# Substitutions in a minibinder directed at a RelE/ParE family toxin

The binder covers a mostly helical surface of its target, a type II toxin-antitoxin system RelE/ParE family toxin from Pseudomonadota. This surface combines an acidic helical stretch near the N terminus, arginines on a strand and the following loop, and a later helical stretch with exposed hydrophobic side chains. The binder is a helical minibinder of 63 residues. All structures and binding effects described here come from computation rather than measurement.

Target sequence: MAGKRRHYILTETAEGDFRAAWQWSLSRWGKALTKQYFTDLHKCAESIAQNHNHCASIESIVDTVELSIYPIREHYLVYVPTSNGCIAIVALIRQTRDVPAVLDANGFLIQRQLKEIFEKLERGAIPNLKK

Starting binder sequence: SVAKEMVDFYREVGYEEIAKEFLRIVEEEEVGHEDYYEAFIEALRRFGISFEEFKKEYYAKLQ

Predicted structure:
Amino acid sequence: MAGKRRHYILTETAEGDFRAAWQWSLSRWGKALTKQYFTDLHKCAESIAQNHNHCASIESIVDTVELSIYPIREHYLVYVPTSNGCIAIVALIRQTRDVPAVLDANGFLIQRQLKEIFEKLERGAIPNLKK
Amino acid sequence: SVAKEMVDFYREVGYEEIAKEFLRIVEEEEVGHEDYYEAFIEALRRFGISFEEFKKEYYAKLQ
Repeated sequence: MAGKRRHYILTETAEGDFRAAWQWSLSRWGKALTKQYFTDLHKCAESIAQNHNHCASIESIVDTVELSIYPIREHYLVYVPTSNGCIAIVALIRQTRDVPAVLDANGFLIQRQLKEIFEKLERGAIPNLKK
Repeated sequence: SVAKEMVDFYREVGYEEIAKEFLRIVEEEEVGHEDYYEAFIEALRRFGISFEEFKKEYYAKLQ
């Protein structure tokens, strides 16, 4: 269902991470607390995007992108800035996991997905993302 | 799922046998989504590729 415009977008891998986190939270705390957990996650992502000092527009992130990491509840949000003051979330990783190993094992996939997102941003082809 | 995305991507770039082994490990060990990275590292190891060699070679190619 379409929601409010967002200042962040998830990569395909991050979408999978969010689905897995939903199932994990559901099994741990049940439906009501899971809804609150995900409200907190989305509020956190929005807050990061709005409070991240995204300087002048970046023409492209070509090959090396420094990933930023932010702890929230039982997870880490991993993200990069995009043009227009938004962020791309590349992963949601439970704090009990070996985060560097997770990111390195997915490194090619993350870079491909970011290139696709940046290309779509140049064309204005991402729905529900605030410009 | 992320497992499917990893398999599809690595098949596209020529790592099909490692991707198959990754899937076999995930199914046999009932590996949860958040531990797929360990299964991938183990698949590499079974093909004689250390995780460090994988990182060095492939991240360099992406740049």

In the starting model, binder helix 1 places F9 against target F108, L109 and R112. A binder loop brings H33 to target D17, E34 to target R94 and R97, and D35 to target R97. Binder Y37, in helix 3, lies beside that arginine, and helix 4 covers target A101, D104, A105 and F108. Each variant is compared with its parent, the best design at that point.

## 1. D35F

The D35F variant ranks far worse than the starting design. Binder D35, a loop residue, forms a salt bridge with target R97, and phenylalanine replaces its charge with a bulky nonpolar ring. The variant cannot be placed reliably on the target, so a mismatch with this basic patch is only an inference.

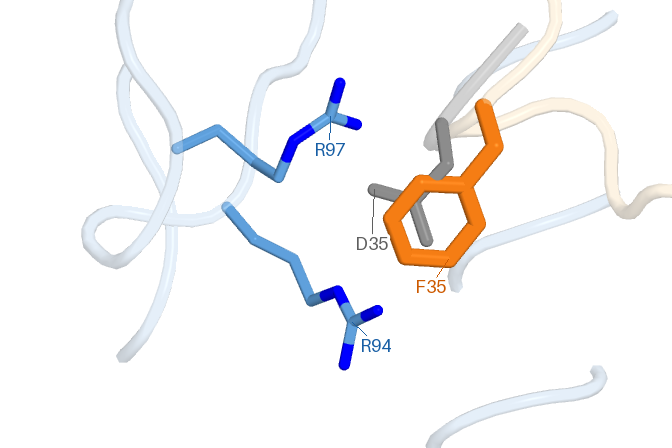
Binder substitution D35F, with the old side chain in gray, the new one in orange and target R94 and R97 in blue. Dashes in these pictures mark polar contacts in a single prediction; the description keeps to bonds found in a majority of the models.

## 2. D35F/Y37D

Combining D35F with Y37D is predicted to be severely damaging. In the parent, binder Y37 rests against target R97, D98, A101 and V102 and hydrogen-bonds to the D98 backbone. No dependable binding mode emerges for the variant. An aspartate at position 37 does not rescue D35F, but its own effect cannot be separated out.

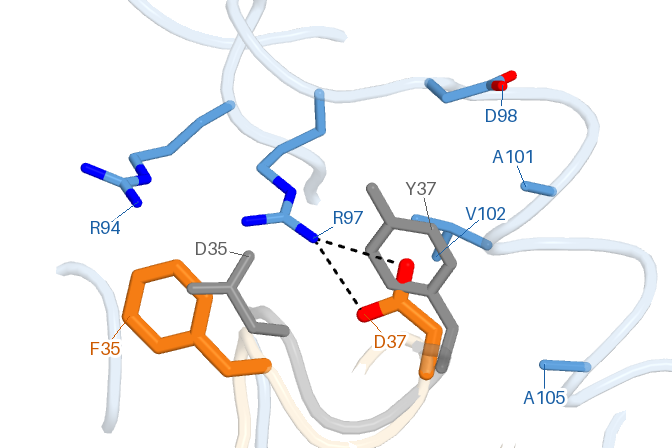
Binder substitutions D35F/Y37D with target R94, R97, D98, A101, V102 and A105.

## 3. E5N/Y58I

With E5N/Y58I, the design is predicted to bind much more weakly. Binder E5, in helix 1, touches the similarly charged target E12, while binder Y58, in helix 4, lies against target F108. Asparagine should ease the repulsion, whereas isoleucine gives up an aromatic contact. The modelled complex is too uncertain to interpret, and neither substitution can be blamed individually.

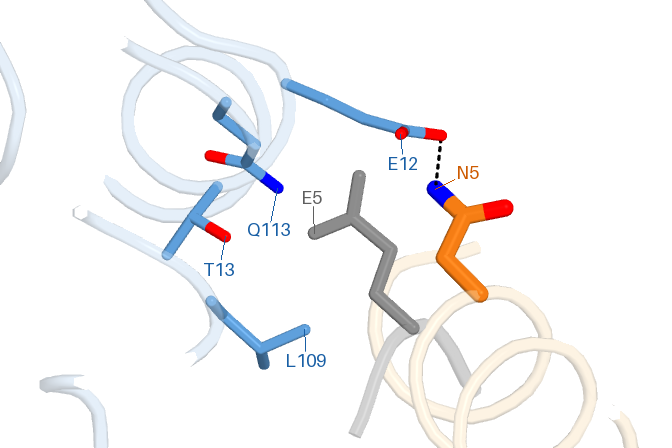
Binder substitution E5N with target E12, T13, L109 and Q113.

## 4. E34Q/Y37H

The E34Q/Y37H pair ranks far worse than the parent. Binder E34 makes salt bridges from the loop to target R94 and R97, and glutamine keeps its shape without its charge. Histidine offers a smaller ring than binder Y37 for covering target A101 and V102. Either change could contribute, and the variant has no well-defined placement.

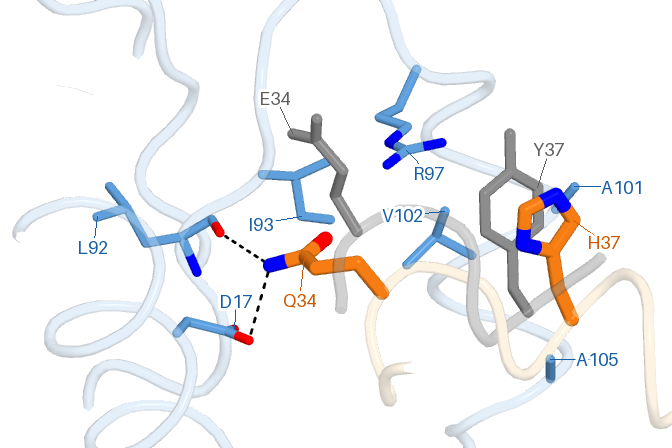
Binder substitutions E34Q/Y37H with target D17, L92, I93, R97, A101, V102 and A105.

## 5. V7A

V7A is predicted to be tolerated, ranking about level with the parent. Neither valine nor alanine at this helix 1 position makes a persistent contact with the target, which may explain the indifference, although binder F54 loses its contact with target F108. The starting design remains the parent.

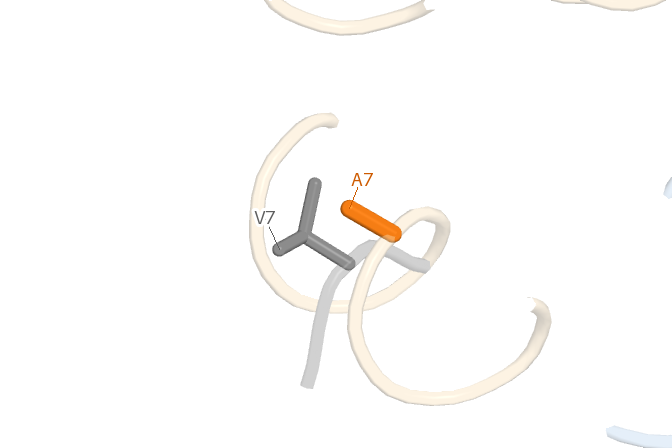
Binder substitution V7A, with no target residue near enough to be drawn.

## 6. A3L/F9I

The A3L/F9I variant, altered twice in helix 1, is predicted to bind better and becomes the parent. Position 3 has no consistent target contact before or after. Binder I9 meets target F108, L109 and R112 just as F9 does, so a branched aliphatic side chain can also cover this largely hydrophobic patch.

The binder also shifts on the target. Its V2 now reaches target E12, and its E5 hydrogen-bonds to target Q113, while binder Y10 leaves target A105 and F108 and binder H33 leaves target A20. The gain may reflect this reseating, but it cannot be assigned to either substitution alone.

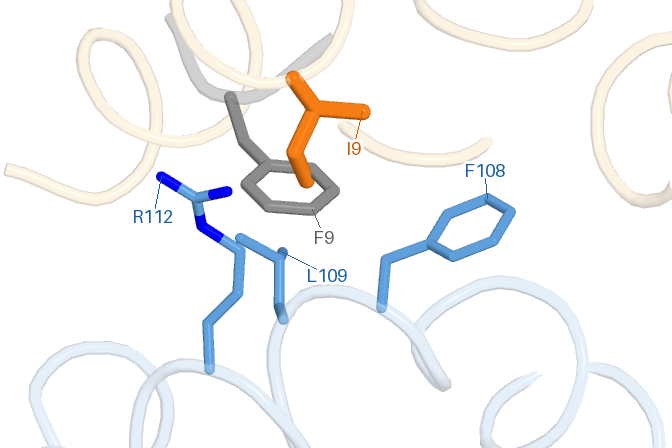
Binder substitution F9I with target F108, L109 and R112.

## 7. E34Y/Y58A

On the new parent, E34Y/Y58A is predicted to be highly damaging. Binder E34 pairs with target R94 and R97, and binder Y58 lies against target F108 while hydrogen-bonding to target R112. The substitutions remove a charge from one part of the interface and an aromatic ring from another. No credible arrangement is obtained, so the new contacts are unknown.

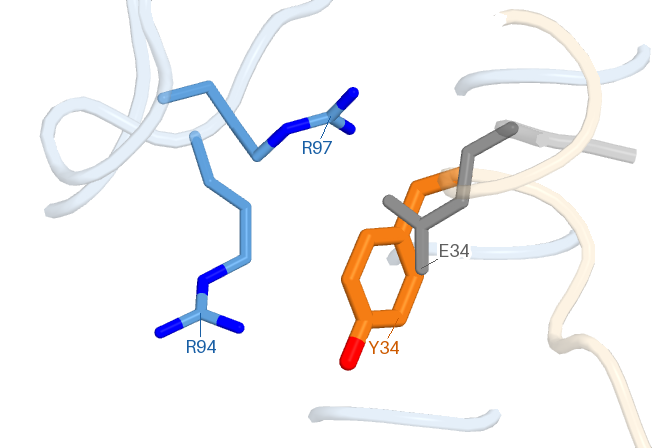
Binder substitution E34Y with target R94 and R97.

## 8. M6F/D35F

The variant carrying M6F/D35F ranks far worse. In helix 1, binder F6 keeps the contact that methionine makes with target L109. In the loop, binder F35 only grazes target R97, where aspartate forms a salt bridge. Binder Y37 gains a hydrogen bond to that arginine, but the E34 backbone loses one, and binder H33 no longer packs against target D17. The loop appears less well seated, though this variant alone cannot divide the cost between the substitutions.

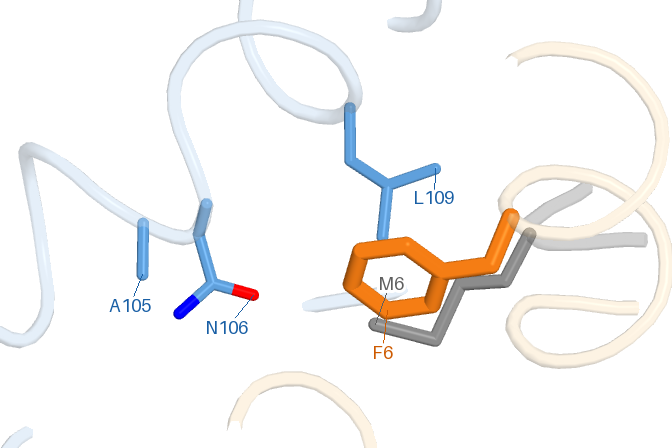
Binder substitution M6F with target A105, N106 and L109.

## 9. E34Y

E34Y alone is predicted to bind far more weakly than the parent, and its position on the target is unresolved. A large neutral ring presumably cannot stand in for the binder carboxylate that engages target R94 and R97. This substitution is enough to account for the result of variant 7, leaving the effect of Y58A undetermined.

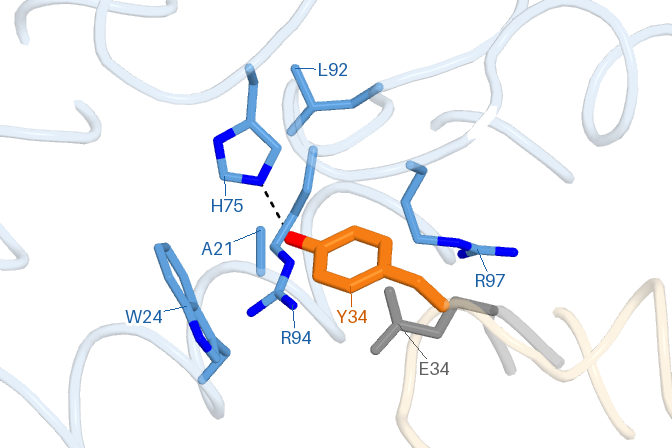
Binder substitution E34Y with target A21, W24, H75, L92, R94 and R97.

## 10. D35F

Made by itself on the A3L/F9I parent, D35F ranks worse. Binder F35 lies against target R97 but cannot form a salt bridge. New contacts from binder E5 to target L109 and from binder Y37 to target R97 evidently do not compensate. The loss is smaller than in variant 8, suggesting that M6F adds a cost when D35F is present.

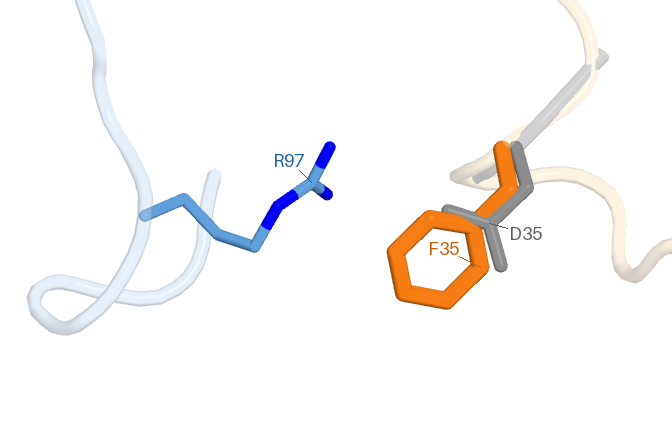
Binder substitution D35F with target R97.

## 11. E5H

The E5H variant is predicted to bind worse. Binder E5 sits near the like charges of target E12 and E116, but it also hydrogen-bonds to target Q113. Histidine instead bonds to target E12 and touches target L109, while binder V2 loses its contact with target E12. The lost interactions may be worth more than the relief from repulsion.

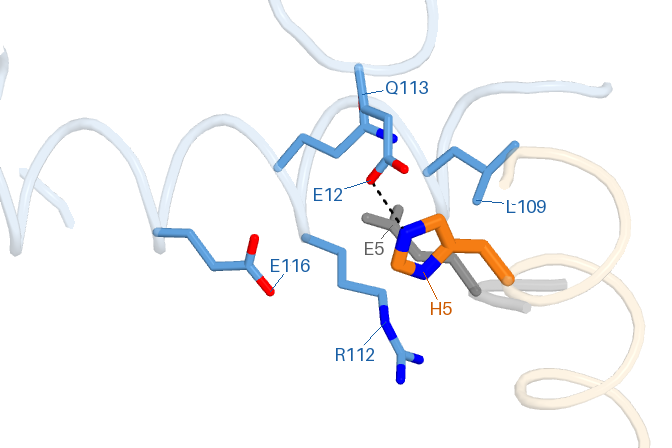
Binder substitution E5H with target E12, L109, R112, Q113 and E116.

## 12. E5Y/D35G

Together, E5Y and D35G are predicted to be damaging. Binder Y5 spreads across target E12, L109, R112, Q113 and E116, hydrogen-bonding to the last, whereas binder G35 makes no lasting contact. Target R97 loses its salt bridges to both binder D35 and E34, and target R112 loses its contact with binder I9 and its hydrogen bond to binder Y58. Broader coverage at position 5 apparently does not offset these losses, although the two substitutions are not separated here.

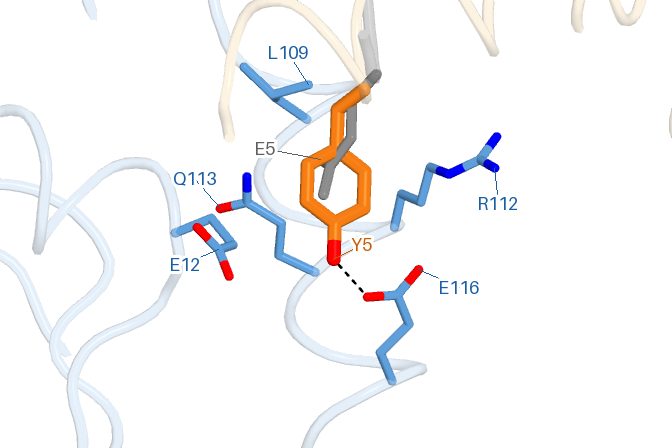
Binder substitution E5Y with target E12, L109, R112, Q113 and E116.

## 13. Y59F

Y59F, which removes a hydroxyl group from helix 4, ranks worse than the parent. Binder Y59 rests on target F108, whereas the phenylalanine contacts target V62 instead. The hydroxyl may help to orient the ring toward F108, even though no hydrogen bond from it to the target is seen in this parent.

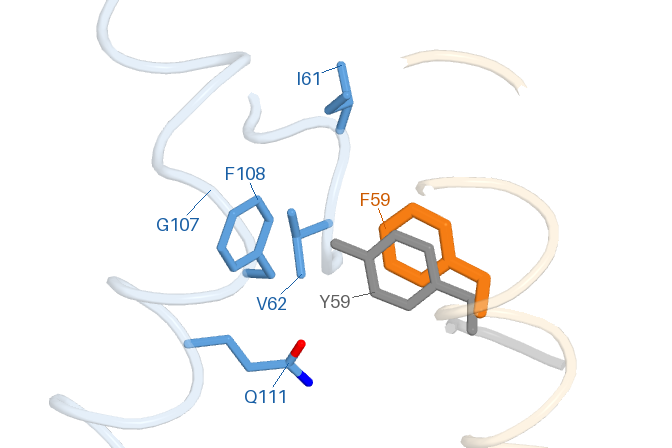
Binder substitution Y59F with target I61, V62, G107, F108 and Q111.

## 14. E30K/Y37D

The E30K/Y37D pair is predicted to be tolerated, with no clear change in rank, and the parent is kept. Loop position 30 has no stable target contact with either charge. Binder Y37 touches target V102 and A105, while D37 touches target A105 and N106 and hydrogen-bonds to the latter.

Binder E34 and D35 both lose their salt bridges to target R97, so those bridges are not indispensable in every setting. The new hydrogen bond or the charge reversal at position 30 may compensate. The cost of replacing D35 may also involve the shape or polarity of the loop.

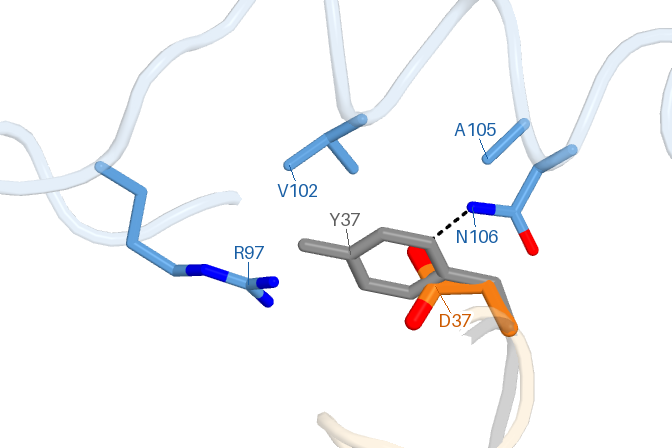
Binder substitution Y37D with target R97, V102, A105 and N106.

## 15. S1Y

With S1Y at its N terminus, the binder is predicted to bind far worse. Binder S1 hydrogen-bonds to target E12 through its backbone, an interaction that tyrosine could in principle retain. The large ring may crowd this end of the interface, but the variant yields no trustworthy complex, and the contacts do not establish a cause.

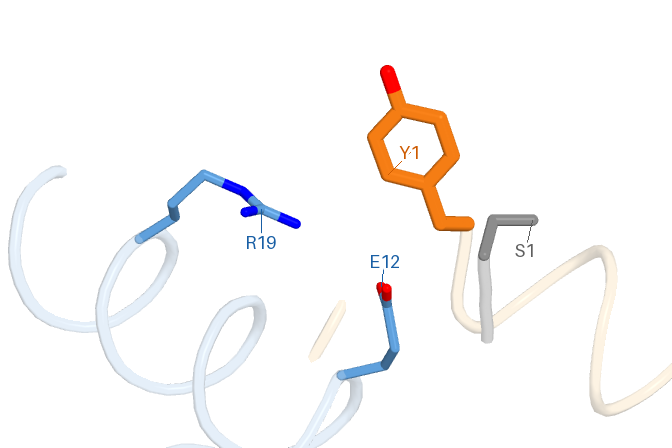
Binder substitution S1Y with target E12 and R19.

## 16. E34W

E34W ranks far worse, and its binding mode is undefined. Tryptophan is much larger than glutamate and cannot make the parent's salt bridges to target R94 and R97. The result agrees with E34Y and with the E34Q-containing variant, pointing to a preference for negative charge at this loop position.

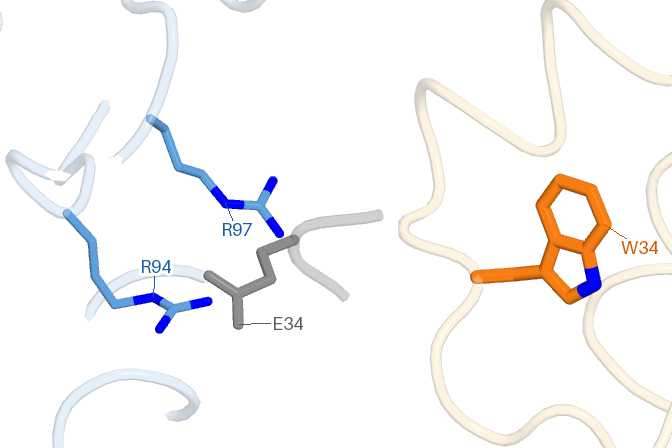
Binder substitution E34W, laid onto the parent's pose, with target R94 and R97.

## 17. H33S

The loop substitution H33S is predicted to be strongly damaging. Binder H33 fits against target T13, G16 and D17, with hydrogen bonds to the backbone of T13 and D17 and to the D17 side chain. The variant cannot be positioned with confidence. Serine is probably too short to maintain this network or to fill the space over target G16.

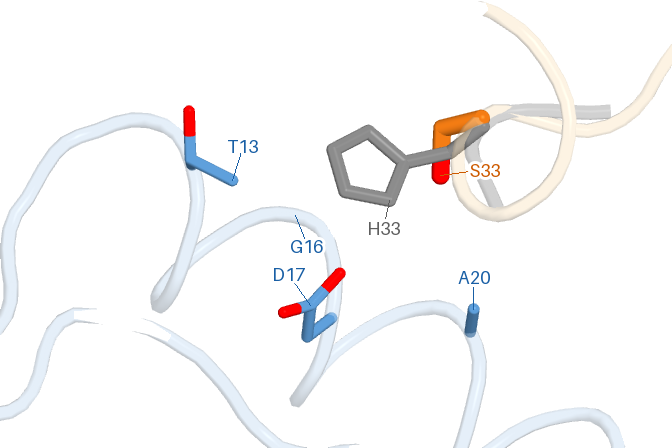
Binder substitution H33S with target T13, G16, D17 and A20.

## 18. M6F/D35V

The M6F/D35V variant is predicted to bind much more weakly. A rigid ring replaces flexible binder M6 beside target L109, and a branched nonpolar residue replaces binder D35, the partner of target R97. The new contacts cannot be read from the uncertain model. The outcome resembles that of M6F/D35F, so a smaller hydrophobic residue at position 35 does not rescue the combination.

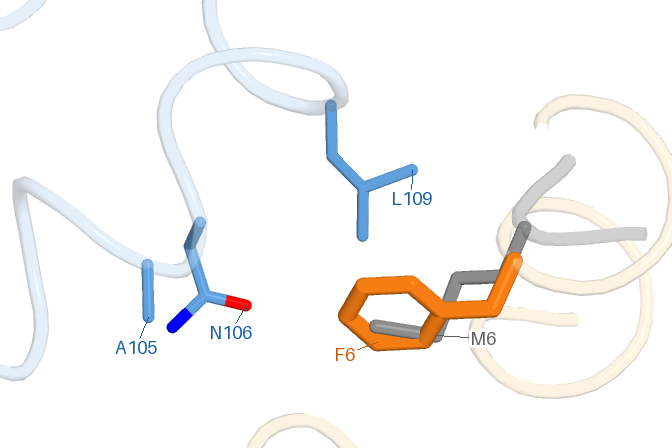
Binder substitution M6F with target A105, N106 and L109.

## 19. V13L

V13L is predicted to be highly advantageous and is carried forward. Neither valine nor leucine at this helix 1 position holds a contact with the target. Elsewhere, binder V2 gains a contact with target L109, binder E5 gains one with target E12, and binder Y37 hydrogen-bonds to target R97. Binder E52 is no longer close to the like charge of target D104, while binder I9 and Y37 release target L109 and V102, respectively.

Leucine favors helices more than valine does and may improve the binder's internal packing. This is an inference, since no direct contact explains the size of the gain.

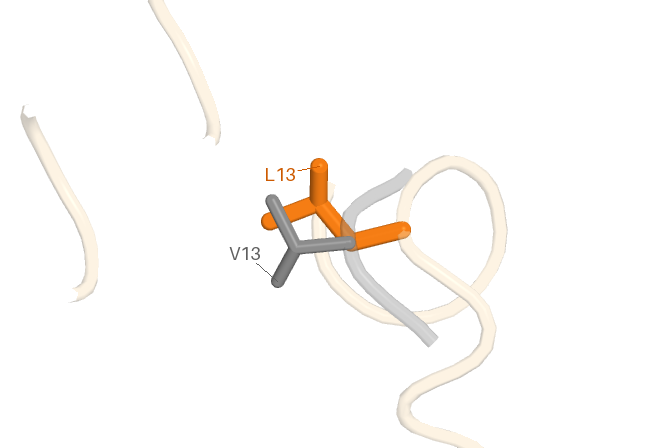
Binder substitution V13L, with no target residue near enough to be drawn.

## Final design and preferences of the target

The best design overall is A3L/F9I/V13L. It ranks far better than the starting design, and its interface is predicted with confidence.

Final binder sequence: SVLKEMVDIYRELGYEEIAKEFLRIVEEEEVGHEDYYEAFIEALRRFGISFEEFKKEYYAKLQ

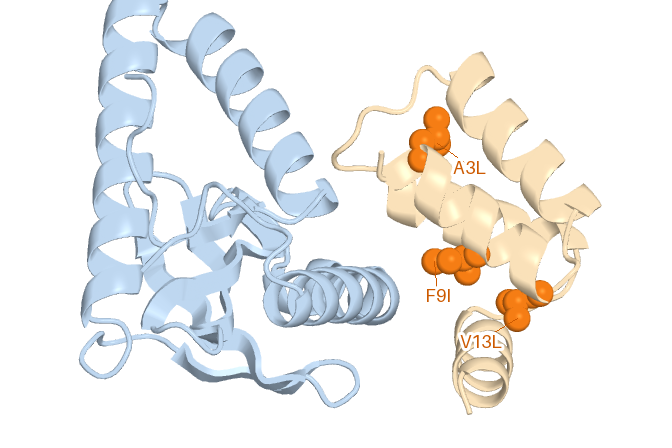
The whole final complex, with the target in pale blue, the binder in pale orange and the A3L/F9I/V13L side chains as orange spheres.

The predictions favor a binder that joins a polar loop to a hydrophobic face. In the loop, they favor histidine at position 33 against target T13, G16 and D17, glutamate at 34 for target R94 and R97, and aspartate at 35 beside R97. Every variant that replaces one of these residues ranks worse. Position 37 appears more adaptable, accepting aspartate in place of tyrosine when E30K accompanies it.

The hydrophobic face centers on target F108, which is surrounded by binder I9, F40, F51, F54, Y58 and Y59. Tyrosines suit its rim, where binder Y58 hydrogen-bonds to target R112 and binder Y59 to target D63 in the final model. Salt bridges from binder E12 to target R112 and from binder K55 to target D63 border the patch, although no variant tests them. In helix 1, the favored residues are glutamate at position 5 for target Q113, leucine at 3 together with isoleucine at 9, and leucine at 13, which seems to act indirectly.

The predictions argue against shortening binder H33, placing neutral or bulky residues at 34 and 35, and removing the hydroxyl of Y59. They also disfavor tyrosine at position 1 and, at least alongside D35F, phenylalanine at 6. On this target, they reward modest hydrophobic changes in helix 1 that leave the polar loop intact.